The target is a DUF4258 domain-containing protein from the FCB group.

Target sequence: MQNRLKLRRHAHERRFKRDIRRDEIREVLENGEVIEERPEATPFPKYTMLGWTRYGSRPLHVVAADDEEKDVTYVLTVYEPDPDLWTDDFREKRD

Starting nanobody, numbered sequentially along its chain: QVQLVESGGGLVQAGDSLRLSCAASGRNFGYLTMGWFRQAPGKERERVASIRARSGSTDYADSVKGRFTISRDNAKRTLYLQMNTLKPEDTAVYYCAAHPTGLDYYWGQGTQVTVSS

The two are predicted to dock like this:
């Protein structure tokens, strides 16, 4: 059955270049923590989830937007956060 | 992983009320669409009621509309099903279910509700 998790072009391109698998993105969305919300975003509110894959060695940030009526999550971008730009727990940007 | 644990089932008489609870674990309770399903012996599992993650919009099967109320307490990470005016045909195993938008359901183990006439 087709998955209702849809990667936008930028997220799709990023995952191939950075070796980020779809199952890692799913793991973050299932088990991660919301670290940022953009409720004013259109057409759907956006959020950023932090999760850890590869047995806790790899932090990922997944930016997603949910269409609750269609039961679809759009993955807008995904990246491994830069430790020079983010705090040690990757929850906040450094000053 | 999200884990779901139901409670509150039992044996009651027709016309009685019963409240089911489902305790959820995990970090993203407010981002889960949740619901109650039931399965009677020899029948397919059917949706009873659901509540959407952020909007909180509810939906009910026609057979329970007006008698059952789904609700959620985000602080307690608990989903409820208030079942009023119970009928023998409500007899079933009731399952709590939850999923993040766009992803597959997590299921509880179920709680038996038996309504005698």
């Amino acid at each position: 059955m087709q998955n209702r998790l849809k990667l936008r072009r930028h997220a799709h391109e990023r995952r191939f270049k950075r070796d980020i698998r779809r199952d890692e993105i799913r793991e973050v969305l299932e088990n991660g923590e919301v670290i940022e919300e953009r409720p004013e975003a259109t057409p759907f509110p956006k959020y950023t989830m932090l999760g850890w894959t590869r047995y806790g060695s790899r932090p990922l940030h997944v930016v997603a937007a949910d269409d609750e009526e269609k039961d679809v999550t759009y993955v807008l971008t995904v990246y491994e956060p830069d430790p020079d730009l983010w705090t040690d727990d990757f929850r906040e940007k450094r000053d | 992983q999200v884990q779901l644990v139901e409670s509150g089932g039992g044996l009651v008489q027709a016309g009685d009320s019963l409240r089911l609870s489902c305790a959820a674990s995990g970090r993203n309770f407010g981002y889960l669409t949740m619901g109650w399903f039931r399965q009677a012996p020899g029948k397919e599992r059917e949706r009873v009621a659901s509540i959407r993650a952020r909007s909180g919009s509810t939906d009910y099967a026609d057979s329970v509309k007006g008698r059952f109320t789904i609700s959620r307490d985000n602080a307690k990470r608990t989903l409820y099903l208030q079942m009023n005016t119970l009928k023998p045909e409500d007899t079933a195993v009731y399952y709590c279910a939850a999923h993040p938008t766009g992803l597959d359901y997590y299921w509880g183990q179920g709680t038996q509700v038996t309504v005698s006439s």

All structures and outcomes here are computed predictions, and none has been tested in the laboratory.

What happens when the nanobody takes Arg27Lys, His99Arg and Tyr106Arg? Arg27 forms a salt bridge with target Glu33, while His99 and Tyr106 only graze target Asp71 and Glu30. Predicted affinity rises, and this becomes the running best. Lys27 keeps the bridge, though near the like-charged target Arg91, and Arg99 and Arg106 now pair with Asp71 and Glu30. Matching these acids with positive charges probably helps, although no mutation is tested alone.

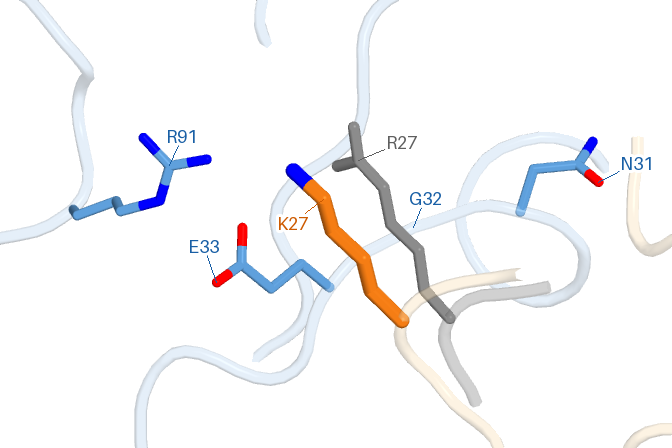
Arg27Lys near target Glu33 and Arg91, with the old side chain gray, the new one orange and target residues blue. These views use one predicted model apiece and draw its polar contacts as dashes; the description keeps to bonds found in a majority of the models.

How does that design fare with Asn28His, Tyr31Lys and Gly102Glu? Asn28 hydrogen-bonds to the target's backbone, Tyr31 lies against target Val34 and Tyr47 and bonds to Glu37, and Gly102's backbone bonds to target Arg4 and Asp71. Predicted binding is far weaker, with no reliable placement of the nanobody. Losing the ring may hurt, as may adding an acid near target Asp71.

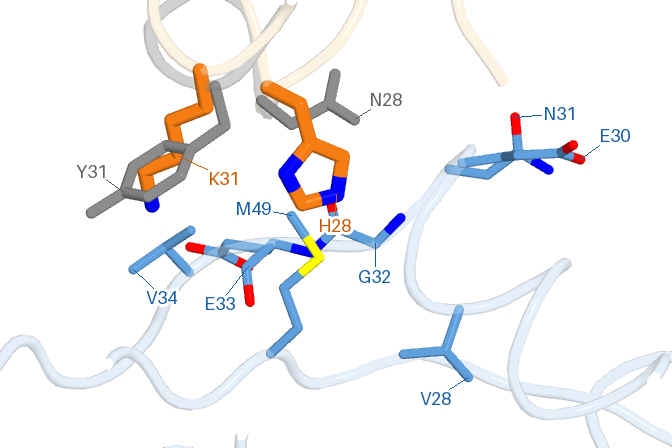
Tyr31Lys and Asn28His, laid onto the earlier pose, near target Gly32, Glu33 and Val34.

Next come Lys27Ser, Arg54Tyr and Asp104Trp. What follows when Lys27 pairs with target Glu33, Arg54's backbone bonds to target Glu68, and Asp104 touches target Met1? The set is predicted to impair binding severely, leaving the complex uncertain. Serine cannot form the salt bridge and tryptophan may be too bulky, but the cause is unresolved.

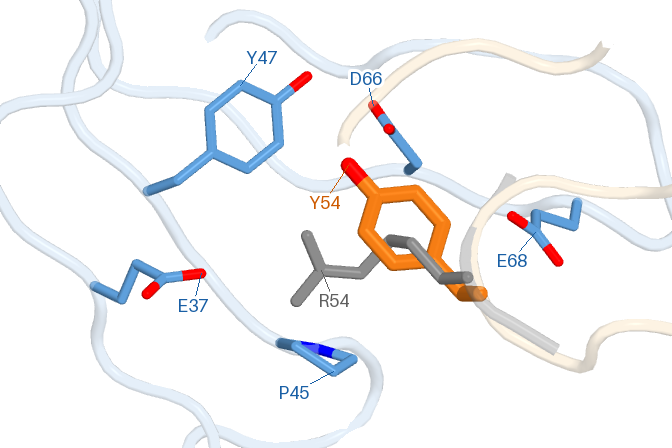
Arg54Tyr, laid onto the earlier pose, near target Pro45, Tyr47 and Glu68.

What about Gly102Ser, Leu103Arg and Arg106Tyr, all in CDR3? Gly102 bonds through its backbone, Leu103 rests against target Asn3 and Arg26, and Arg106 pairs with target Glu30. Predicted affinity falls sharply, and no trustworthy arrangement emerges. Arg103 might be repelled by the target's Arg26, and Tyr106 gives up a matching charge.

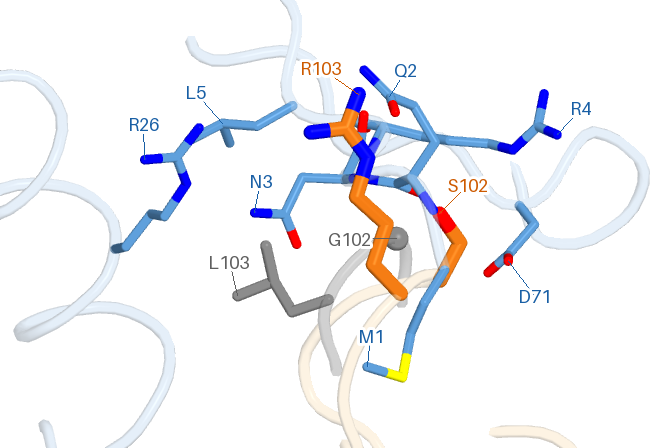
Gly102Ser and Leu103Arg, laid onto the earlier pose, near target Asn3, Arg4 and Arg26.

Where do Ser55Val, Arg99Lys and Asp104Gly lead? Ser55 hydrogen-bonds to target Glu68, Arg99 pairs with target Asp71, and Asp104 touches target Met1. The variant is predicted to bind far more weakly and has no dependable position. Valine lacks serine's hydroxyl, lysine offers fewer hydrogen-bond donors than arginine, and glycine may loosen the loop.

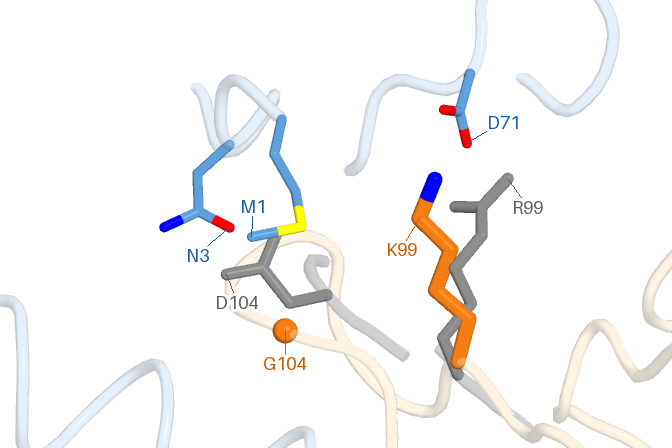
Arg99Lys and Asp104Gly, laid onto the earlier pose, near target Met1, Asn3 and Asp71.

The next round combines Arg54Tyr with Thr101Ile. What becomes of a design whose Arg54 backbone bonds to target Glu68, and whose Thr101 lies against target Asp66, Asp71 and Val72 with a backbone bond to Thr73? Predicted binding is stronger, and both mutations join the running best. The nanobody shifts, Ile101 settles against target Tyr47 and Met49, and Tyr54 just brushes Tyr47 and Glu68. Nonpolar packing plausibly contributes. Lys27 loses its salt bridge but bonds to the backbone of target Asn31, so that bridge appears dispensable.

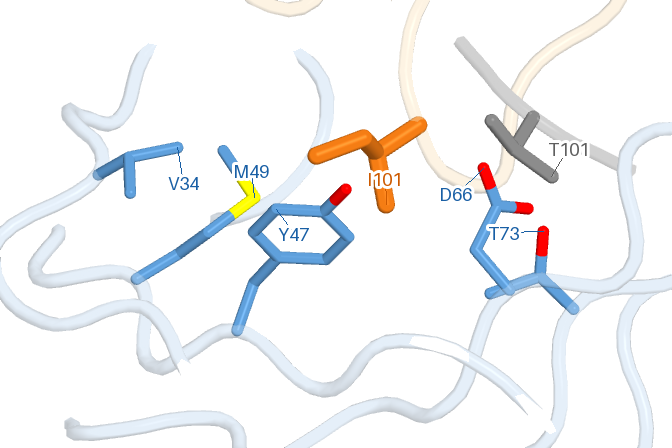
Thr101Ile near target Tyr47, Met49 and Asp66, with the old binder laid onto the new pose.

What do Lys27Tyr, Tyr31Phe and Ile101Val do from here? Lys27 touches target Asn31 and Glu33, Tyr31 bonds to target Glu37, and Ile101 packs against target Tyr47 and Met49. Predicted affinity falls steeply as the nanobody moves again. Tyr27 hardly reaches the target, Phe31 loses the hydrogen bond, and Val101 sits by Asp66 and Asp71, much as threonine did. Valine may be too short to hold the nonpolar patch.

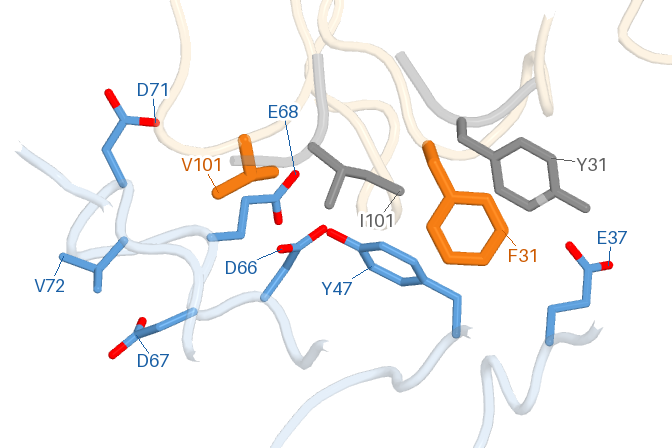
Ile101Val and Tyr31Phe near target Glu37, Tyr47, Asp66 and Asp71.

How do Arg52Lys, Ile101Leu and Asp104Asn compare with the running best? Arg52 pairs with target Glu69, Ile101 meets target Tyr47 and Met49, and Asp104 touches target Gln2 and bonds to Asn3's backbone. They are predicted to impair binding greatly, and the docking becomes uncertain. Leucine's different branching or the lost charge at 104 could matter, though no contacts are available to tell.

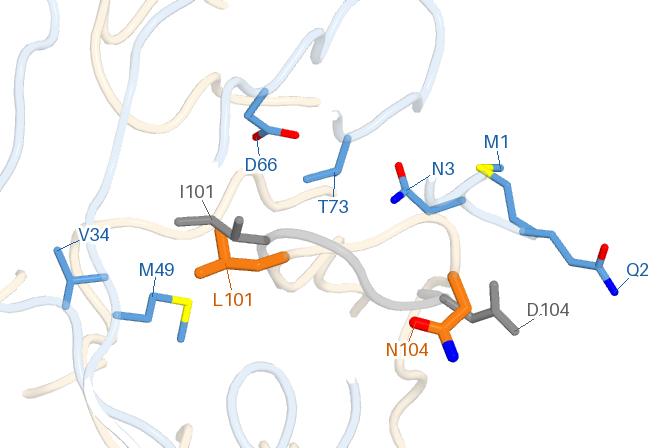
Ile101Leu and Asp104Asn, laid onto the earlier pose, near target Gln2, Asn3 and Met49.

And Thr33Val, Tyr54Arg and Arg99Phe? The binder's Thr33 bonds to target Glu68, Tyr54 makes only light contact, and Arg99 now bridges target Asp66 and Asp71 while bonding to Asn3. Predicted binding is much weaker, without a credible complex. Valine and phenylalanine cannot make those polar bonds, which probably leaves the target's acids short of partners.

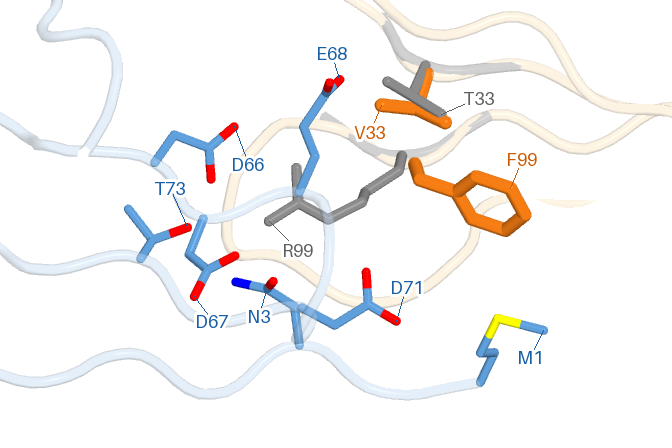
Arg99Phe and Thr33Val, laid onto the earlier pose, near target Asp66, Glu68 and Asp71.

What is the net effect of Tyr31Phe and Ser57Arg, when Tyr31 bonds to target Glu37 and Ser57 has no lasting contact? Predicted affinity falls. Arg57 gains a salt bridge with target Glu69, while Phe31 keeps its packing but loses the bond to Glu37. The missing hydroxyl is a plausible cost, though the backbone bond from binder Tyr105 to target Met1 also disappears.

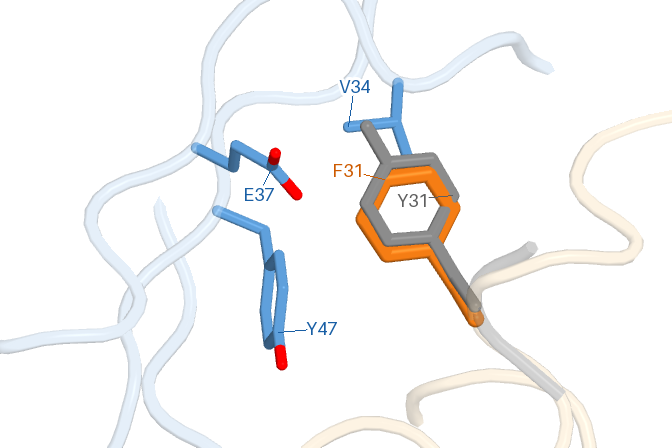
Tyr31Phe beside target Val34, Glu37 and Tyr47.

Suppose the running best takes Arg52Lys, Tyr54Arg and Arg99His instead? Arg52 pairs with target Glu69, Tyr54 grazes target Tyr47 and Glu68, and Arg99 bridges target Asp66 and Asp71. This design is predicted to bind more weakly. Lys52 keeps its salt bridge and Arg54's backbone bonds to Glu68, but His99 scarcely reaches Asp71. Shorter and mostly uncharged, histidine seems a poor substitute between these aspartates.

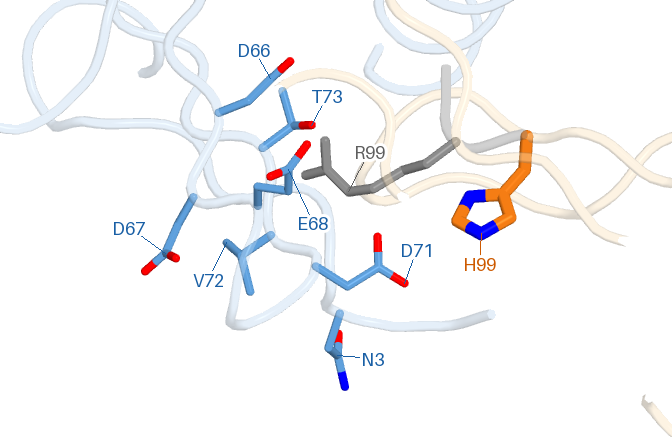
Arg99His near target Asn3, Asp66 and Asp71.

What comes of Asn28His, Asp104Gln and Tyr105Phe? Asn28 bonds to the backbone of target Gly32 and Val34, Asp104 meets target Gln2 and Asn3, and Tyr105 holds target Met1 and bonds to Asp71. Predicted binding is weaker, and the nanobody sits differently. His28 has no stable contact, Gln104 moves to target Glu30 and Gly32, and Phe105 retains only packing with Met1. Losing the bonds that set the loops in place may explain the drop.

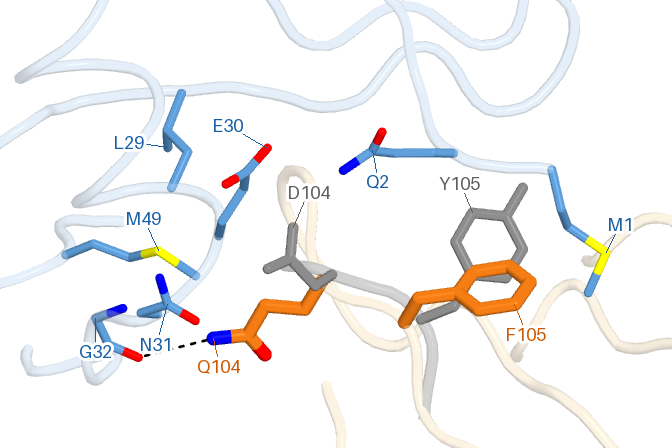
Asp104Gln and Tyr105Phe near target Met1, Glu30 and Gly32, with the old binder laid onto the new pose.

How does the interface respond to Tyr31Leu, Leu103Ile and Tyr105Leu? Tyr31 covers target Val34, Glu37 and Tyr47, Leu103 lies against target Leu29 and Glu30, and Tyr105 touches target Met1 and Asp71. Predicted affinity falls a long way, with no convincing placement. Leu31 offers neither a ring nor a hydrogen-bond donor, and isoleucine's branching may fit poorly at 103.

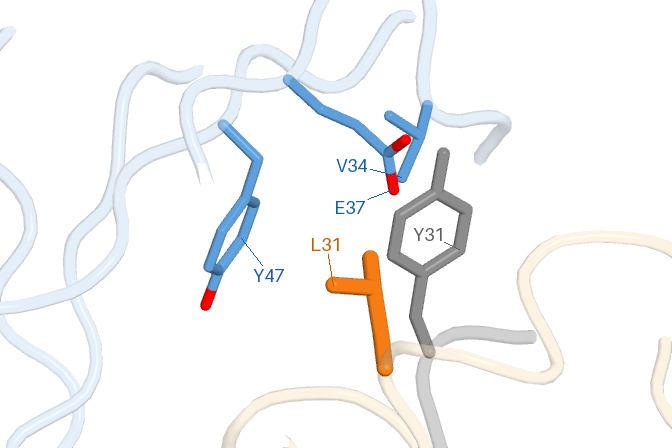
Tyr31Leu beside target Val34, Glu37 and Tyr47.

What of Tyr54Leu, Leu103Tyr and Tyr105Met, given Tyr54's light touch, Leu103's packing against target Leu29 and Glu30, and Tyr105's hold on target Met1 and Asp71? Predicted binding is far weaker, and the complex is poorly defined. A tyrosine at 103 may crowd the target's helix, although the other mutations could share responsibility.

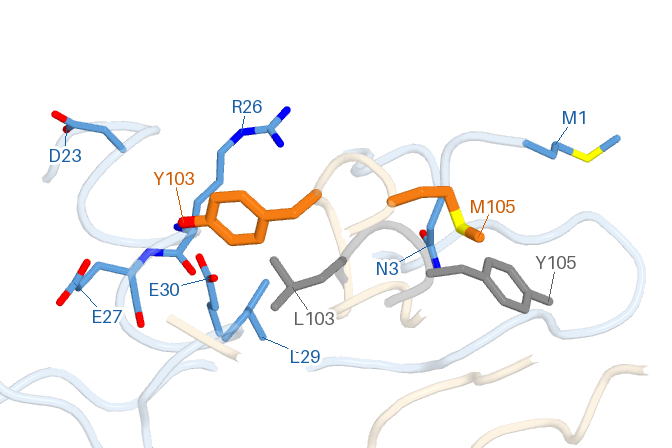
Leu103Tyr and Tyr105Met near target Met1, Arg26, Leu29 and Glu30.

Where do Lys27Asn, Arg99Lys and Ile101Ser take the design? Lys27 touches target Asn31 and Glu33, Arg99 bridges target Asp66 and Asp71, and Ile101 meets target Tyr47 and Met49. It is predicted to bind much more weakly, in no reliable orientation. Serine offers little nonpolar surface, and lysine may not span both aspartates as arginine's broad tip does.

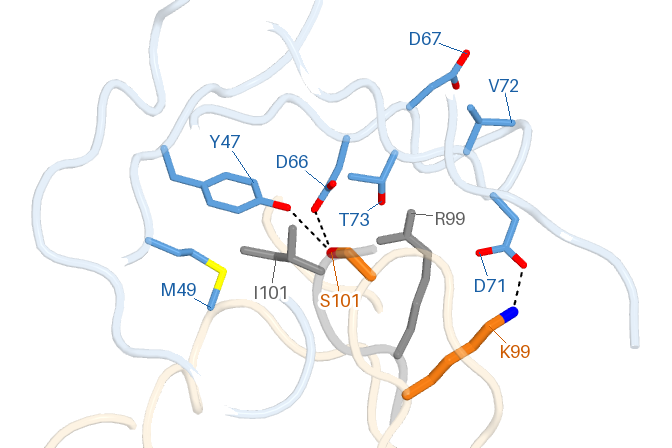
Ile101Ser and Arg99Lys near target Tyr47, Met49, Asp66 and Asp71.

What happens with Arg52Lys, Ser57Arg and Tyr105Leu together? Arg52 pairs with target Glu69, Ser57 makes no steady contact, and Tyr105 holds target Met1 and bonds to Asp71. The combination is predicted to improve binding and becomes the running best. Arg57 takes over Glu69, Lys52 turns to target Glu68, and binder Tyr54 and Ser55 also bond to Glu68. Leu105 gives up Asp71 but keeps its packing and backbone bond with Met1. A fuller grip by CDR2 on the acidic loop is a likely reason. Each mutation appeared earlier in a losing set, so a set's failure need not condemn every member.

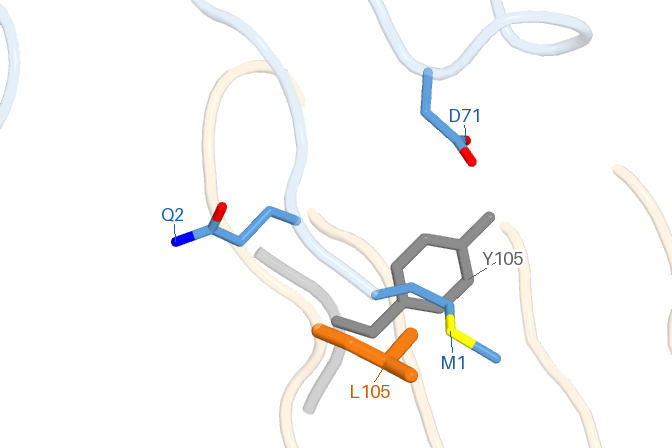
Tyr105Leu near target Met1, Gln2 and Asp71.

How does this design take Tyr31Ser and Gly102Ala? Tyr31 still covers target Val34, Glu37 and Tyr47, and Gly102's backbone bonds to target Thr73. Predicted affinity falls heavily, leaving the placement in doubt. Serine is probably too short to replace tyrosine, and even a methyl group at 102 may disturb the loop.

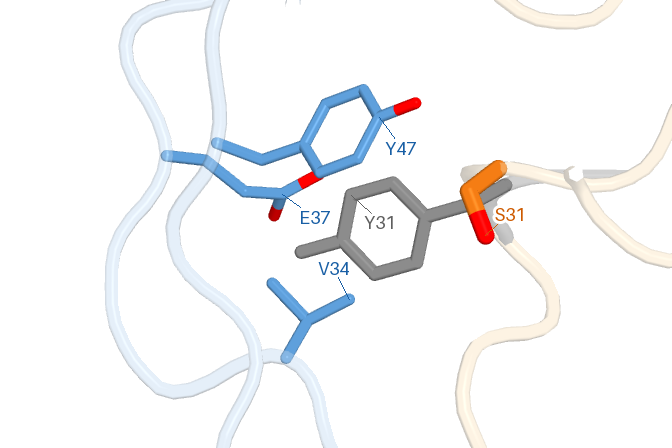
Tyr31Ser beside target Val34, Glu37 and Tyr47.

What about Asn28Met, Tyr31His and Ala53Tyr? Asn28 bonds to the backbone of target Gly32 and Val34, Tyr31 packs beside and bonds to target Glu37, and Ala53's backbone bonds to target Glu68. Predicted binding is far weaker. His31 and Tyr53 preserve those contacts, whereas Met28 trades its hydrogen bonds for packing against target Met49. Binder Gln1 also loses target Glu30, and Arg99 loses target Asn3. The change at 28 is the most visible suspect, but it is not isolated.

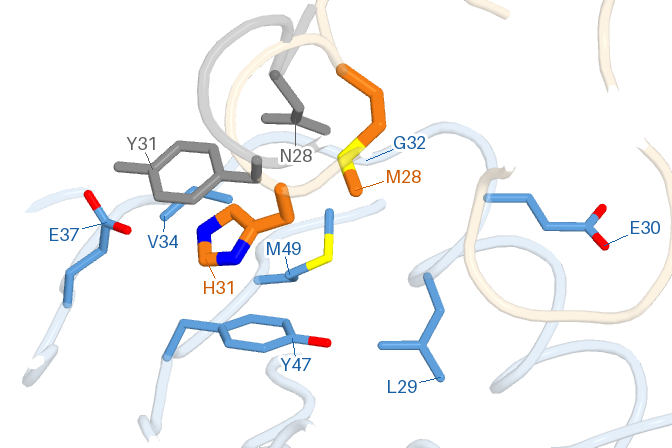
Tyr31His and Asn28Met near target Gly32, Val34, Glu37 and Met49.

What results from Asn28Leu, Ala53Thr and Arg99Ser, when Asn28 bonds to the target's backbone, Ala53 to target Glu68, and Arg99 to target Asn3, Asp66 and Asp71? The mutations are predicted to impair binding severely, and no dependable complex forms. Leucine's side chain cannot hydrogen-bond and serine cannot form salt bridges, so polar anchors are probably lost in both CDR1 and CDR3.

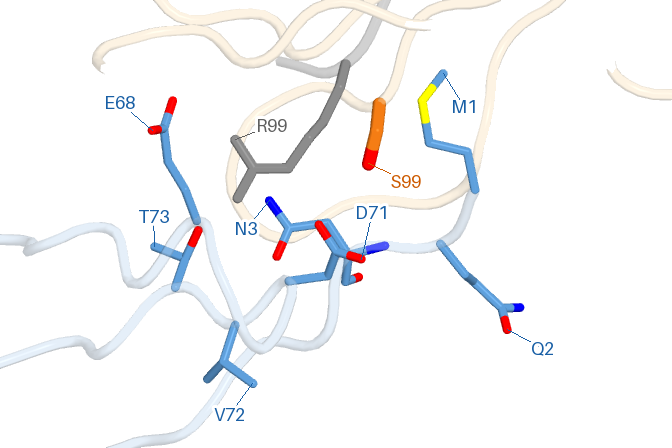
Arg99Ser near target Asn3, Glu68 and Asp71.

The best design overall carries Arg27Lys, Arg52Lys, Arg54Tyr, Ser57Arg, His99Arg, Thr101Ile, Tyr105Leu and Tyr106Arg. It is predicted to bind far more tightly than the starting nanobody, with a confidently modelled interface.

Its sequence: QVQLVESGGGLVQAGDSLRLSCAASGKNFGYLTMGWFRQAPGKERERVASIKAYSGRTDYADSVKGRFTISRDNAKRTLYLQMNTLKPEDTAVYYCAARPIGLDLRWGQGTQVTVSS

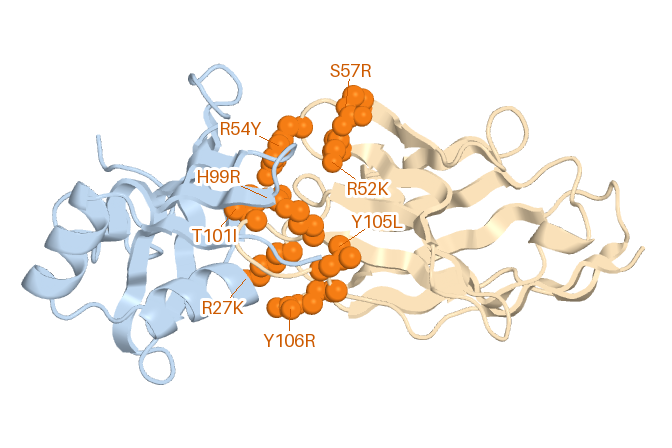
The final complex, with the target pale blue, the binder pale orange and side chains that differ from the start as orange spheres.

The predictions favor a binder that meets this target's acids with positive charges: Arg99 for target Asp66 and Asp71, Arg106 for Glu30, and Arg57 for Glu69. They also favor Lys52 and the hydroxyl of Ser55 at target Glu68, and a small amide at binder position 28 to bond with the backbone of target Gly32 and Val34.

The favored packing comes from Tyr31 against target Val34 and Tyr47, with its hydroxyl reaching Glu37, and from Ile101 and Tyr54 against Tyr47. Leu103 rests on target Leu29 and Glu30, while Asp104 and Leu105 hold the target's N-terminus.

The predictions argue against replacing Asn28, Tyr31, Arg99, Ile101 or Leu103, even with similar residues, and against adding a side chain at Gly102. Since mutations always came in groups, these are patterns across rounds, and the share of any single residue remains uncertain.